Side-chain changes in a minibinder against Companilactobacillus thioredoxin

The starting design was a 94-residue minibinder that laid its first and fourth helices against thioredoxin from Companilactobacillus. None of the binders described here was made or assayed, and all structures and binding effects are computed predictions.

Target sequence: MNNMKTFEDYGVKDWHEVTKEGKHIMFWHADWCPDCKFIEPKLPELEQEYSDFNWISFNRDDNMEIAQELGIMGIPSFIIIENGKEIGRLVNKDRKTKEEVETFINSVVNK

Starting design: PSLEERERRLAKFRIAKDDSLDFFENYPKIKDPELRRRQNEFVRRLEKAKNAEEFIRILREMLRWAEEKFGKSKNPADKLLIKNLRWILNLLLQ

In silico complex, binder last:
Amino acid sequence: MNNMKTFEDYGVKDWHEVTKEGKHIMFWHADWCPDCKFIEPKLPELEQEYSDFNWISFNRDDNMEIAQELGIMGIPSFIIIENGKEIGRLVNKDRKTKEEVETFINSVVNK
Amino acid sequence: PSLEERERRLAKFRIAKDDSLDFFENYPKIKDPELRRRQNEFVRRLEKAKNAEEFIRILREMLRWAEEKFGKSKNPADKLLIKNLRWILNLLLQ
Repeated sequence: MNNMKTFEDYGVKDWHEVTKEGKHIMFWHADWCPDCKFIEPKLPELEQEYSDFNWISFNRDDNMEIAQELGIMGIPSFIIIENGKEIGRLVNKDRKTKEEVETFINSVVNK
Repeated sequence: PSLEERERRLAKFRIAKDDSLDFFENYPKIKDPELRRRQNEFVRRLEKAKNAEEFIRILREMLRWAEEKFGKSKNPADKLLIKNLRWILNLLLQ
């Protein structure tokens, strides 16, 4: 998790500039979120398994306007963007296992 | 409002309630015992709220209280409390 690039690392205000080309996975979280801490230790494995995606960490407390724009109503949440278009989302407040995240990503990719 | 719109509003209320209760349980607690007791009273009322209108009313009251007590605070935890209260209210009023 600490090695995942944050949105702020890109030095831009518009998330569309970061995601307009290629495949990206947004990981939405907050420091106080216990379910986020549950999945965070597994993120290095997920990043390695899905290394063809550019993984981007979004802290909800730091990016509330973007969260509102995207309708992020629960965390942890994952959104997949390909060439500037959202192609899937796993957005809710439920705790997520590594396996559930894998199932989600695979369901989007194999469409 | 249509049935579909009412269902979306109910789903939004349930998510906002669960998310806010997780926040209050896990963010850094207020150190002052009287202020912490007051916060806990608000949280108990939020837990018991049966609908969005009641939940929003309690949140508005809690936000006014937080702004009065912590509005000029430089403490990051106090700022986070106010920031999340405003965010939750904005979400529910949209």

Helix 1 met the target's Trp32, Pro34, Met73 and Lys93 and formed a salt bridge with its Arg60. Helix 4 ran along the target's helical residues Arg60, Asp61, Met64, Ala67 and Gln68. Each candidate was derived from, and compared with, the best design so far, termed the parent sequence.

The first candidate combined D22Y and W87F. Binder Asp22 had paired with target Lys93 but lay near the like-charged Asp35, while binder Trp87 rested on target Arg60, Met64 and Ala67. The predicted gain was large, and both changes were kept. Tyr22 covered target Trp32, Cys33, Pro34 and Lys93 and hydrogen-bonded to the backbone and side chain of Asp35; Phe87 additionally reached target Gln68. Replacing a repelled charge with a broad ring probably helped, although neither change was isolated.

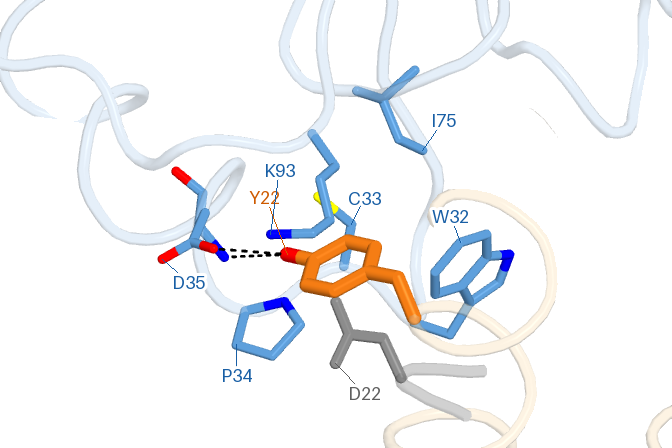
D22Y beside target Trp32, Pro34 and Asp35, with the old side chain gray, the new one orange and target residues blue. Throughout, dashed lines are the polar contacts of just the one model drawn; a bond that most other predictions lack is treated as absent in the text.

D19F and Q94I replaced an aspartate that bridged to target Arg60 and touched Met73, and a glutamine hydrogen-bonded to target Gln68. This candidate was a far poorer predicted binder. It could not be placed reliably on the target, so blaming the loss of those polar links remains an inference.

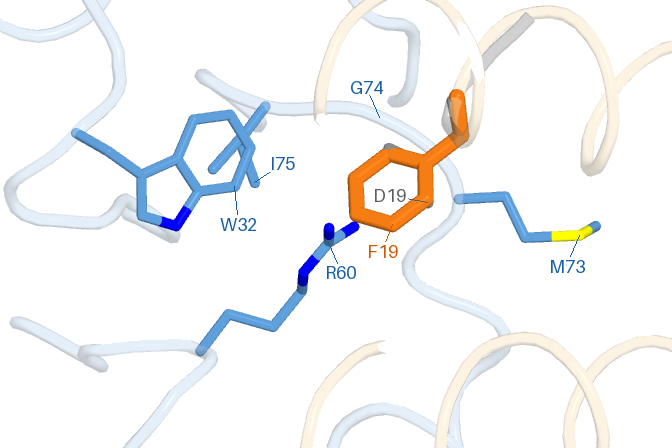
D19F laid onto the parent's pose, near target Arg60, Met73 and Gly74.

N90R lengthened a helix 4 residue that only grazed target Gln68. The change was predicted to be neutral and was not kept. Arginine lay more fully against Gln68, apparently to little benefit.

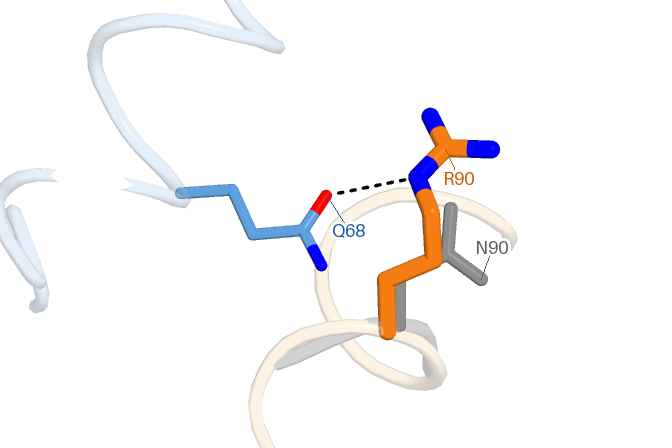
N90R beside target Gln68.

I15N altered a contact with target Met73, while Y22F removed the hydroxyl from the ring beside target Asp35. The pair was predicted to be tolerated, without displacing the parent sequence. Asn15 still met Met73, and Phe22 covered target Trp32 through Asp35 without the hydrogen bonds, suggesting that the ring mattered more than its hydroxyl.

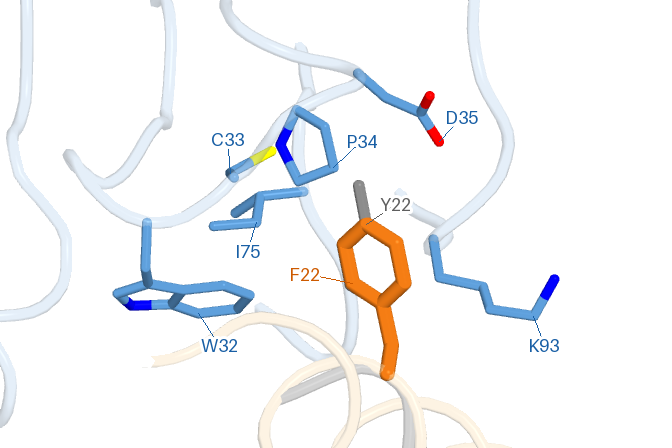
Y22F beside target Trp32, Pro34 and Asp35.

In F23R with L91A, the outgoing phenylalanine had leaned on target Trp32, and the leucine on target Gln68 and Met73. The predicted effect was negative. Arg23 still reached Trp32 but brought positive charge near target Arg60, Ala91 retained only Met73, and helix 4 lost hydrogen bonds to target Asp61. Repulsion, thinner packing or both could have been responsible.

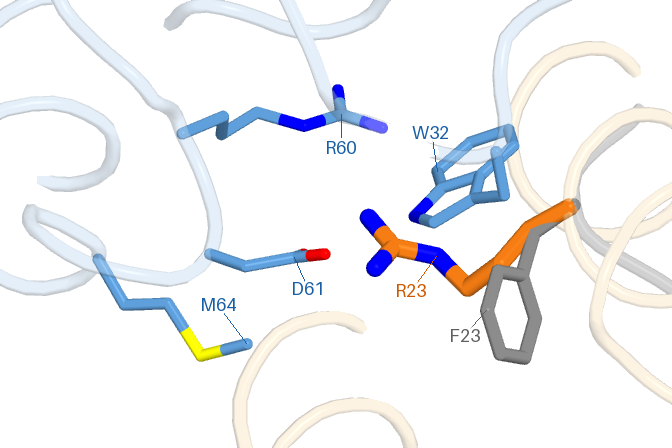
F23R near target Trp32 and Arg60.

F23A shortened the same neighbour of target Trp32, and L80I reshaped a leucine lying against target Asp61. Together they gave a predicted loss. Ala23 stayed in touch with Trp32, while Ile80 only brushed Trp32 and Asp61, so the fit may have loosened at either position.

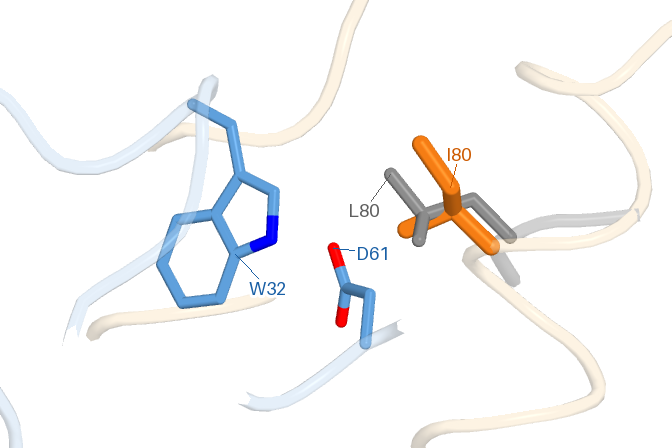
L80I near target Trp32 and Asp61.

Y22S, made alone, removed the ring spanning target Trp32 through Asp35 and Lys93. It was predicted to be deleterious. Serine scarcely reached Trp32 and Pro34 and made no hydrogen bond to Asp35, consistent with this site needing a broad surface that a small polar residue cannot supply.

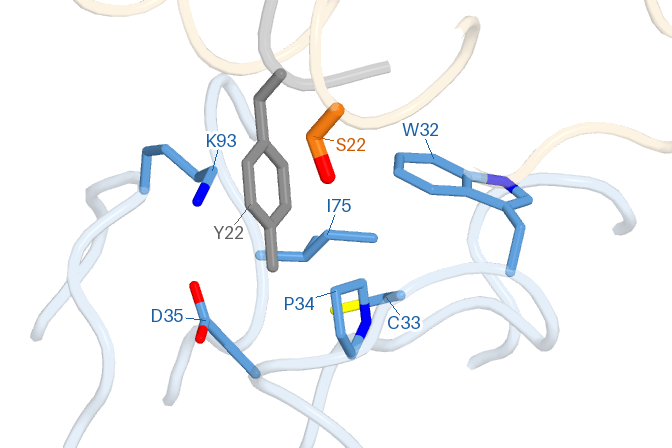
Y22S beside target Trp32, Pro34 and Asp35.

N84Y exchanged a helix 4 asparagine that hydrogen-bonded to target Asp61. The candidate was a better predicted binder and became the parent sequence. Tyr84 gave up that bond and settled against target Met64, while binder Tyr22 lost touch with target Lys93. Covering the nonpolar methionine was probably worth more than a hydrogen bond for which water competes.

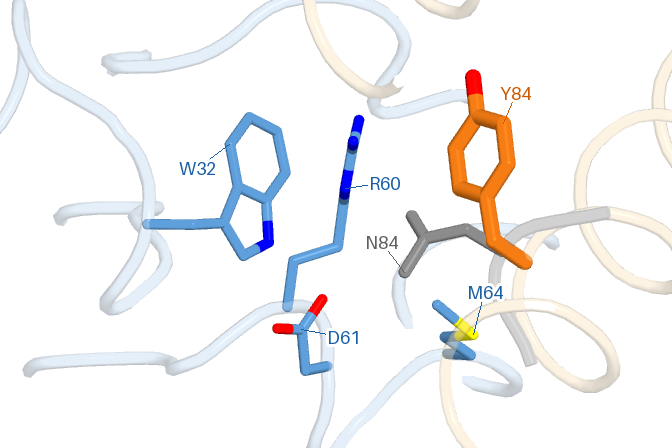
N84Y near target Asp61 and Met64.

F87L and N90Y came next. Binder Phe87 had contacted target Arg60, Met64, Ala67 and Gln68, and binder Asn90 now lay against Gln68 too. A large predicted loss followed. Leu87 and Tyr90 kept the same partners, so the contacts did not explain the result.

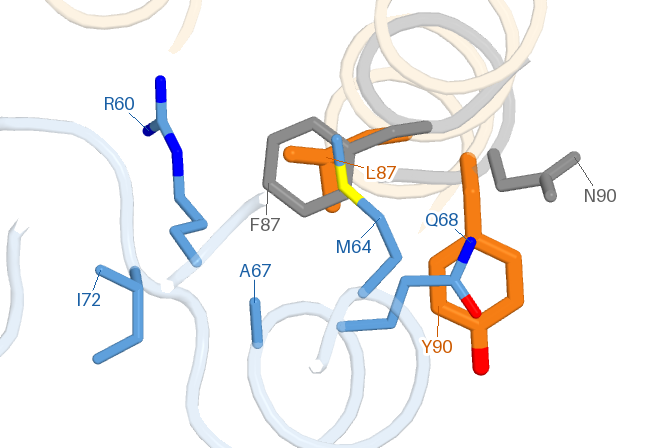
F87L and N90Y facing target Arg60, Met64, Ala67 and Gln68.

A16I enlarged an alanine at the fringe of target Met73, and N26D charged a residue resting on target Trp32 and Pro34. The combination was predicted to be severely damaging. Ile16 engaged Met73, but Asp26 kept only a glancing contact with Trp32, and binder Lys83 lost its hydrogen bond to the backbone of target Asp61. A carboxylate may be costly against this nonpolar patch, though crowding by Ile16 was not excluded.

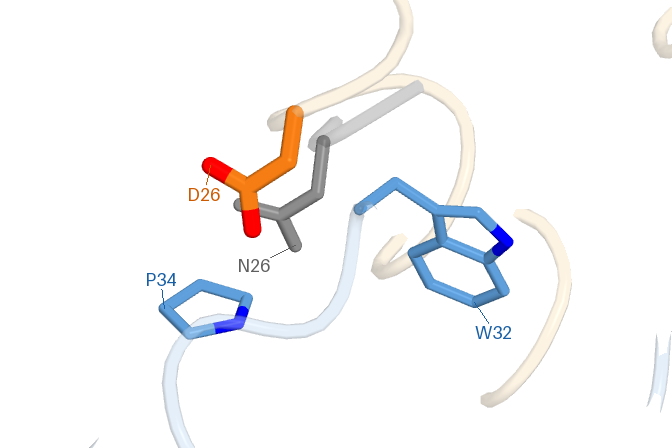
N26D beside target Trp32 and Pro34.

I15A and Y27G trimmed an isoleucine touching target Met73 and a loop tyrosine that skimmed target Trp32. The predicted effect was positive, and both entered the parent sequence. Each position kept its contact, and binder Pro28 now rested on Trp32. Glycine may have let the loop settle closer, but its contribution could not be separated from the alanine's.

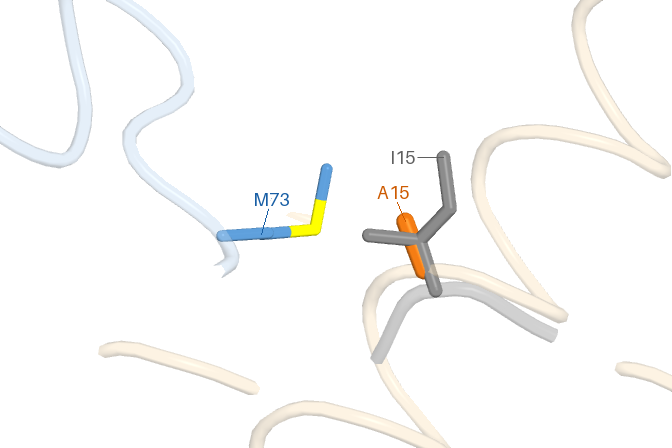
I15A beside target Met73.

Y22V and F87W changed the rings lying over target Trp32 through Asp35 and over target Arg60, Met64, Ala67 and Gln68, respectively. The result was a poorer predicted binder. Val22 hardly reached target Trp32 and Lys93, while Trp87 hydrogen-bonded to the Met64 backbone but lost Gln68. Removal of the ring at position 22 was a plausible cause, as with serine.

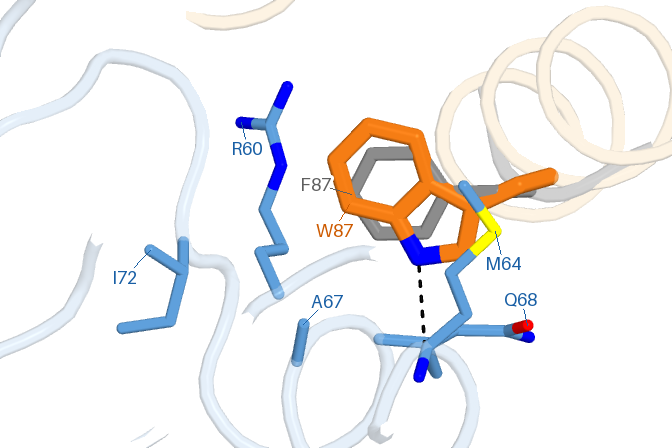
F87W facing target Arg60, Met64, Ala67 and Gln68.

Y22I replaced that same tyrosine, alongside K12L at a lysine in marginal contact with target Met73. This pair was predicted to be deleterious. Leu12 remained marginal, and Ile22 met target Trp32 and Lys93 but not Cys33, Pro34 or Asp35. Hydrophobicity alone seemed no substitute for a flat ring.

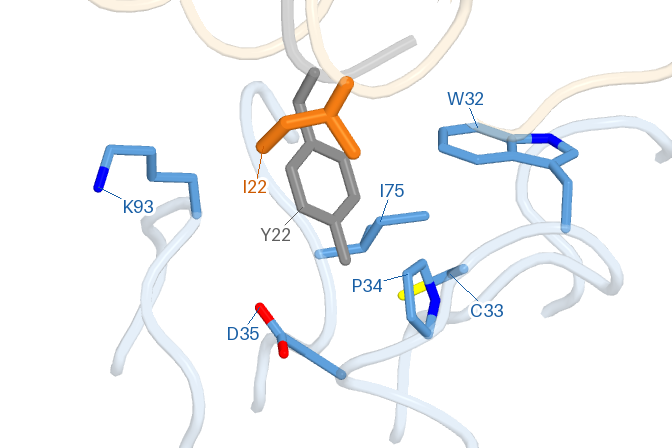
Y22I near target Trp32, Pro34 and Lys93.

Y22N put an amide in the tyrosine's place, while L80Y replaced the leucine against target Asp61. The predicted effect was negative. Tyr80 hydrogen-bonded to target Trp32 and Asp61 and touched Met64, but Asn22 merely grazed Trp32. Any benefit from the new bonds apparently failed to offset the missing ring.

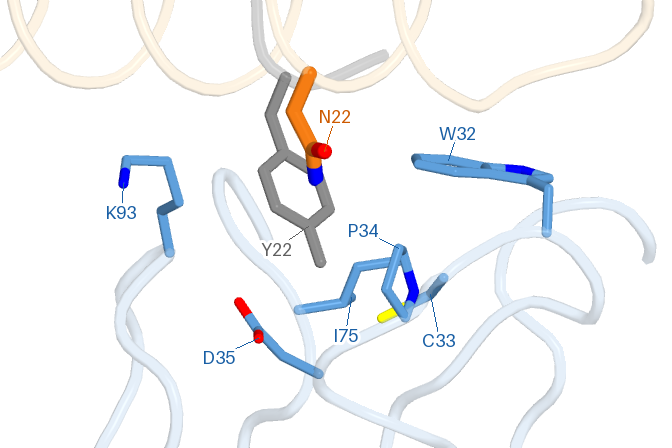
Y22N beside target Trp32, Pro34 and Asp35.

K29E in a loop and P76K in helix 4 involved residues with no persistent target contact. They were predicted to be neutral and were not retained. The new side chains also made no lasting contact, which probably explains why.

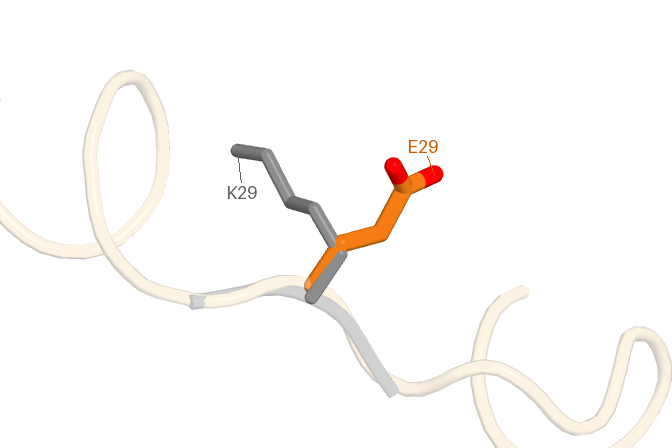
K29E, with no target residue near enough to be drawn.

D18Q and D19W removed neighbouring charges in helix 1. Asp18 had touched target Lys93, while Asp19 bridged to target Arg60, contacted Met73 and by now hydrogen-bonded to the Gly74 backbone. The predicted loss was large. Gln18 retained Lys93, and Trp19 spread over target Met73, Gly74, Ile75, Asn92 and Lys93 without either polar link. Taken with the D19F candidate, this suggested that bulk could not replace the aspartate, although neither change at position 19 was made alone.

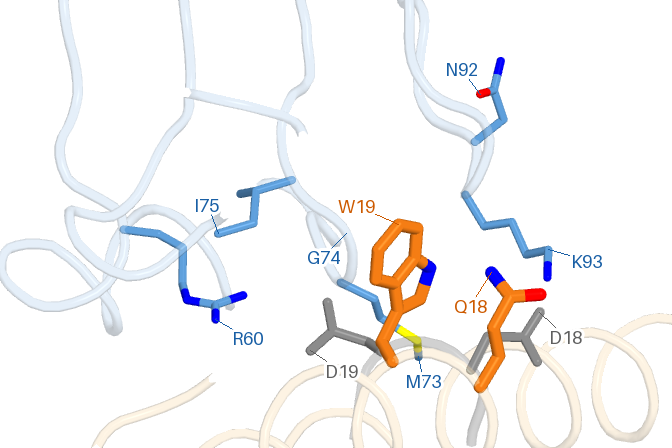
D19W and D18Q near target Arg60, Met73, Gly74 and Lys93.

F87V shrank the side chain facing target Arg60, Met64, Ala67 and Gln68. It was predicted to be tolerated, and the parent sequence stood. Valine retained only Met64 and Gln68, and binder Lys83 and Gln94 lost their hydrogen bonds to the target. A ring therefore seemed dispensable here, though the contacts did not show why these losses cost so little.

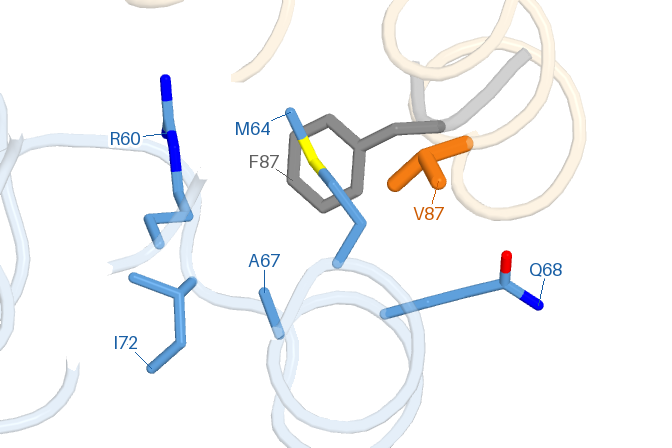
F87V facing target Arg60, Met64, Ala67 and Gln68.

The best design overall carried I15A, D22Y, Y27G, N84Y and W87F. It was a far better predicted binder than the start, with a confidently modelled interface.

Final design: PSLEERERRLAKFRAAKDDSLYFFENGPKIKDPELRRRQNEFVRRLEKAKNAEEFIRILREMLRWAEEKFGKSKNPADKLLIKYLRFILNLLLQ

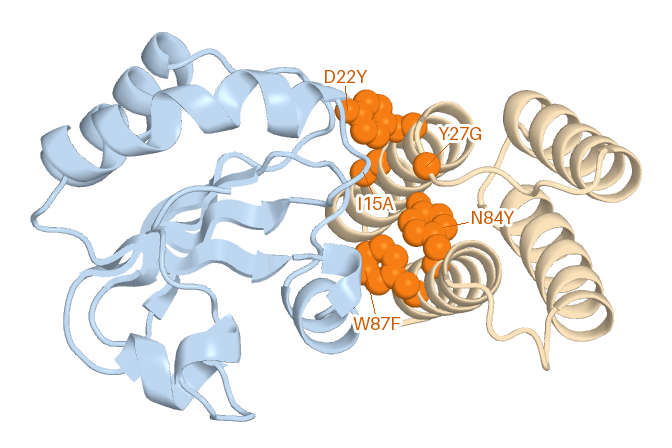
The final complex, with the target pale blue, the binder pale orange and side chains that differ from the start as orange spheres.

On helix 1 of the binder, the predictions favored an aromatic ring at position 22, tyrosine or probably phenylalanine, over target Trp32 through Asp35. With less certainty, because the changes came in pairs, they favored Asp19 opposite target Arg60, and Phe23 and an uncharged Asn26 against target Trp32. Small residues at positions 15 and 27 did well together. On helix 4 they favored tyrosine at 84 against target Met64 and accepted phenylalanine or valine at 87, with leucines retained at 80 and 91. They argued against small or aliphatic residues at 22 and, within the pairs examined, against bulky rings at 19, arginine or alanine at 23, Asp26 with Ile16, and Leu87 with Tyr90.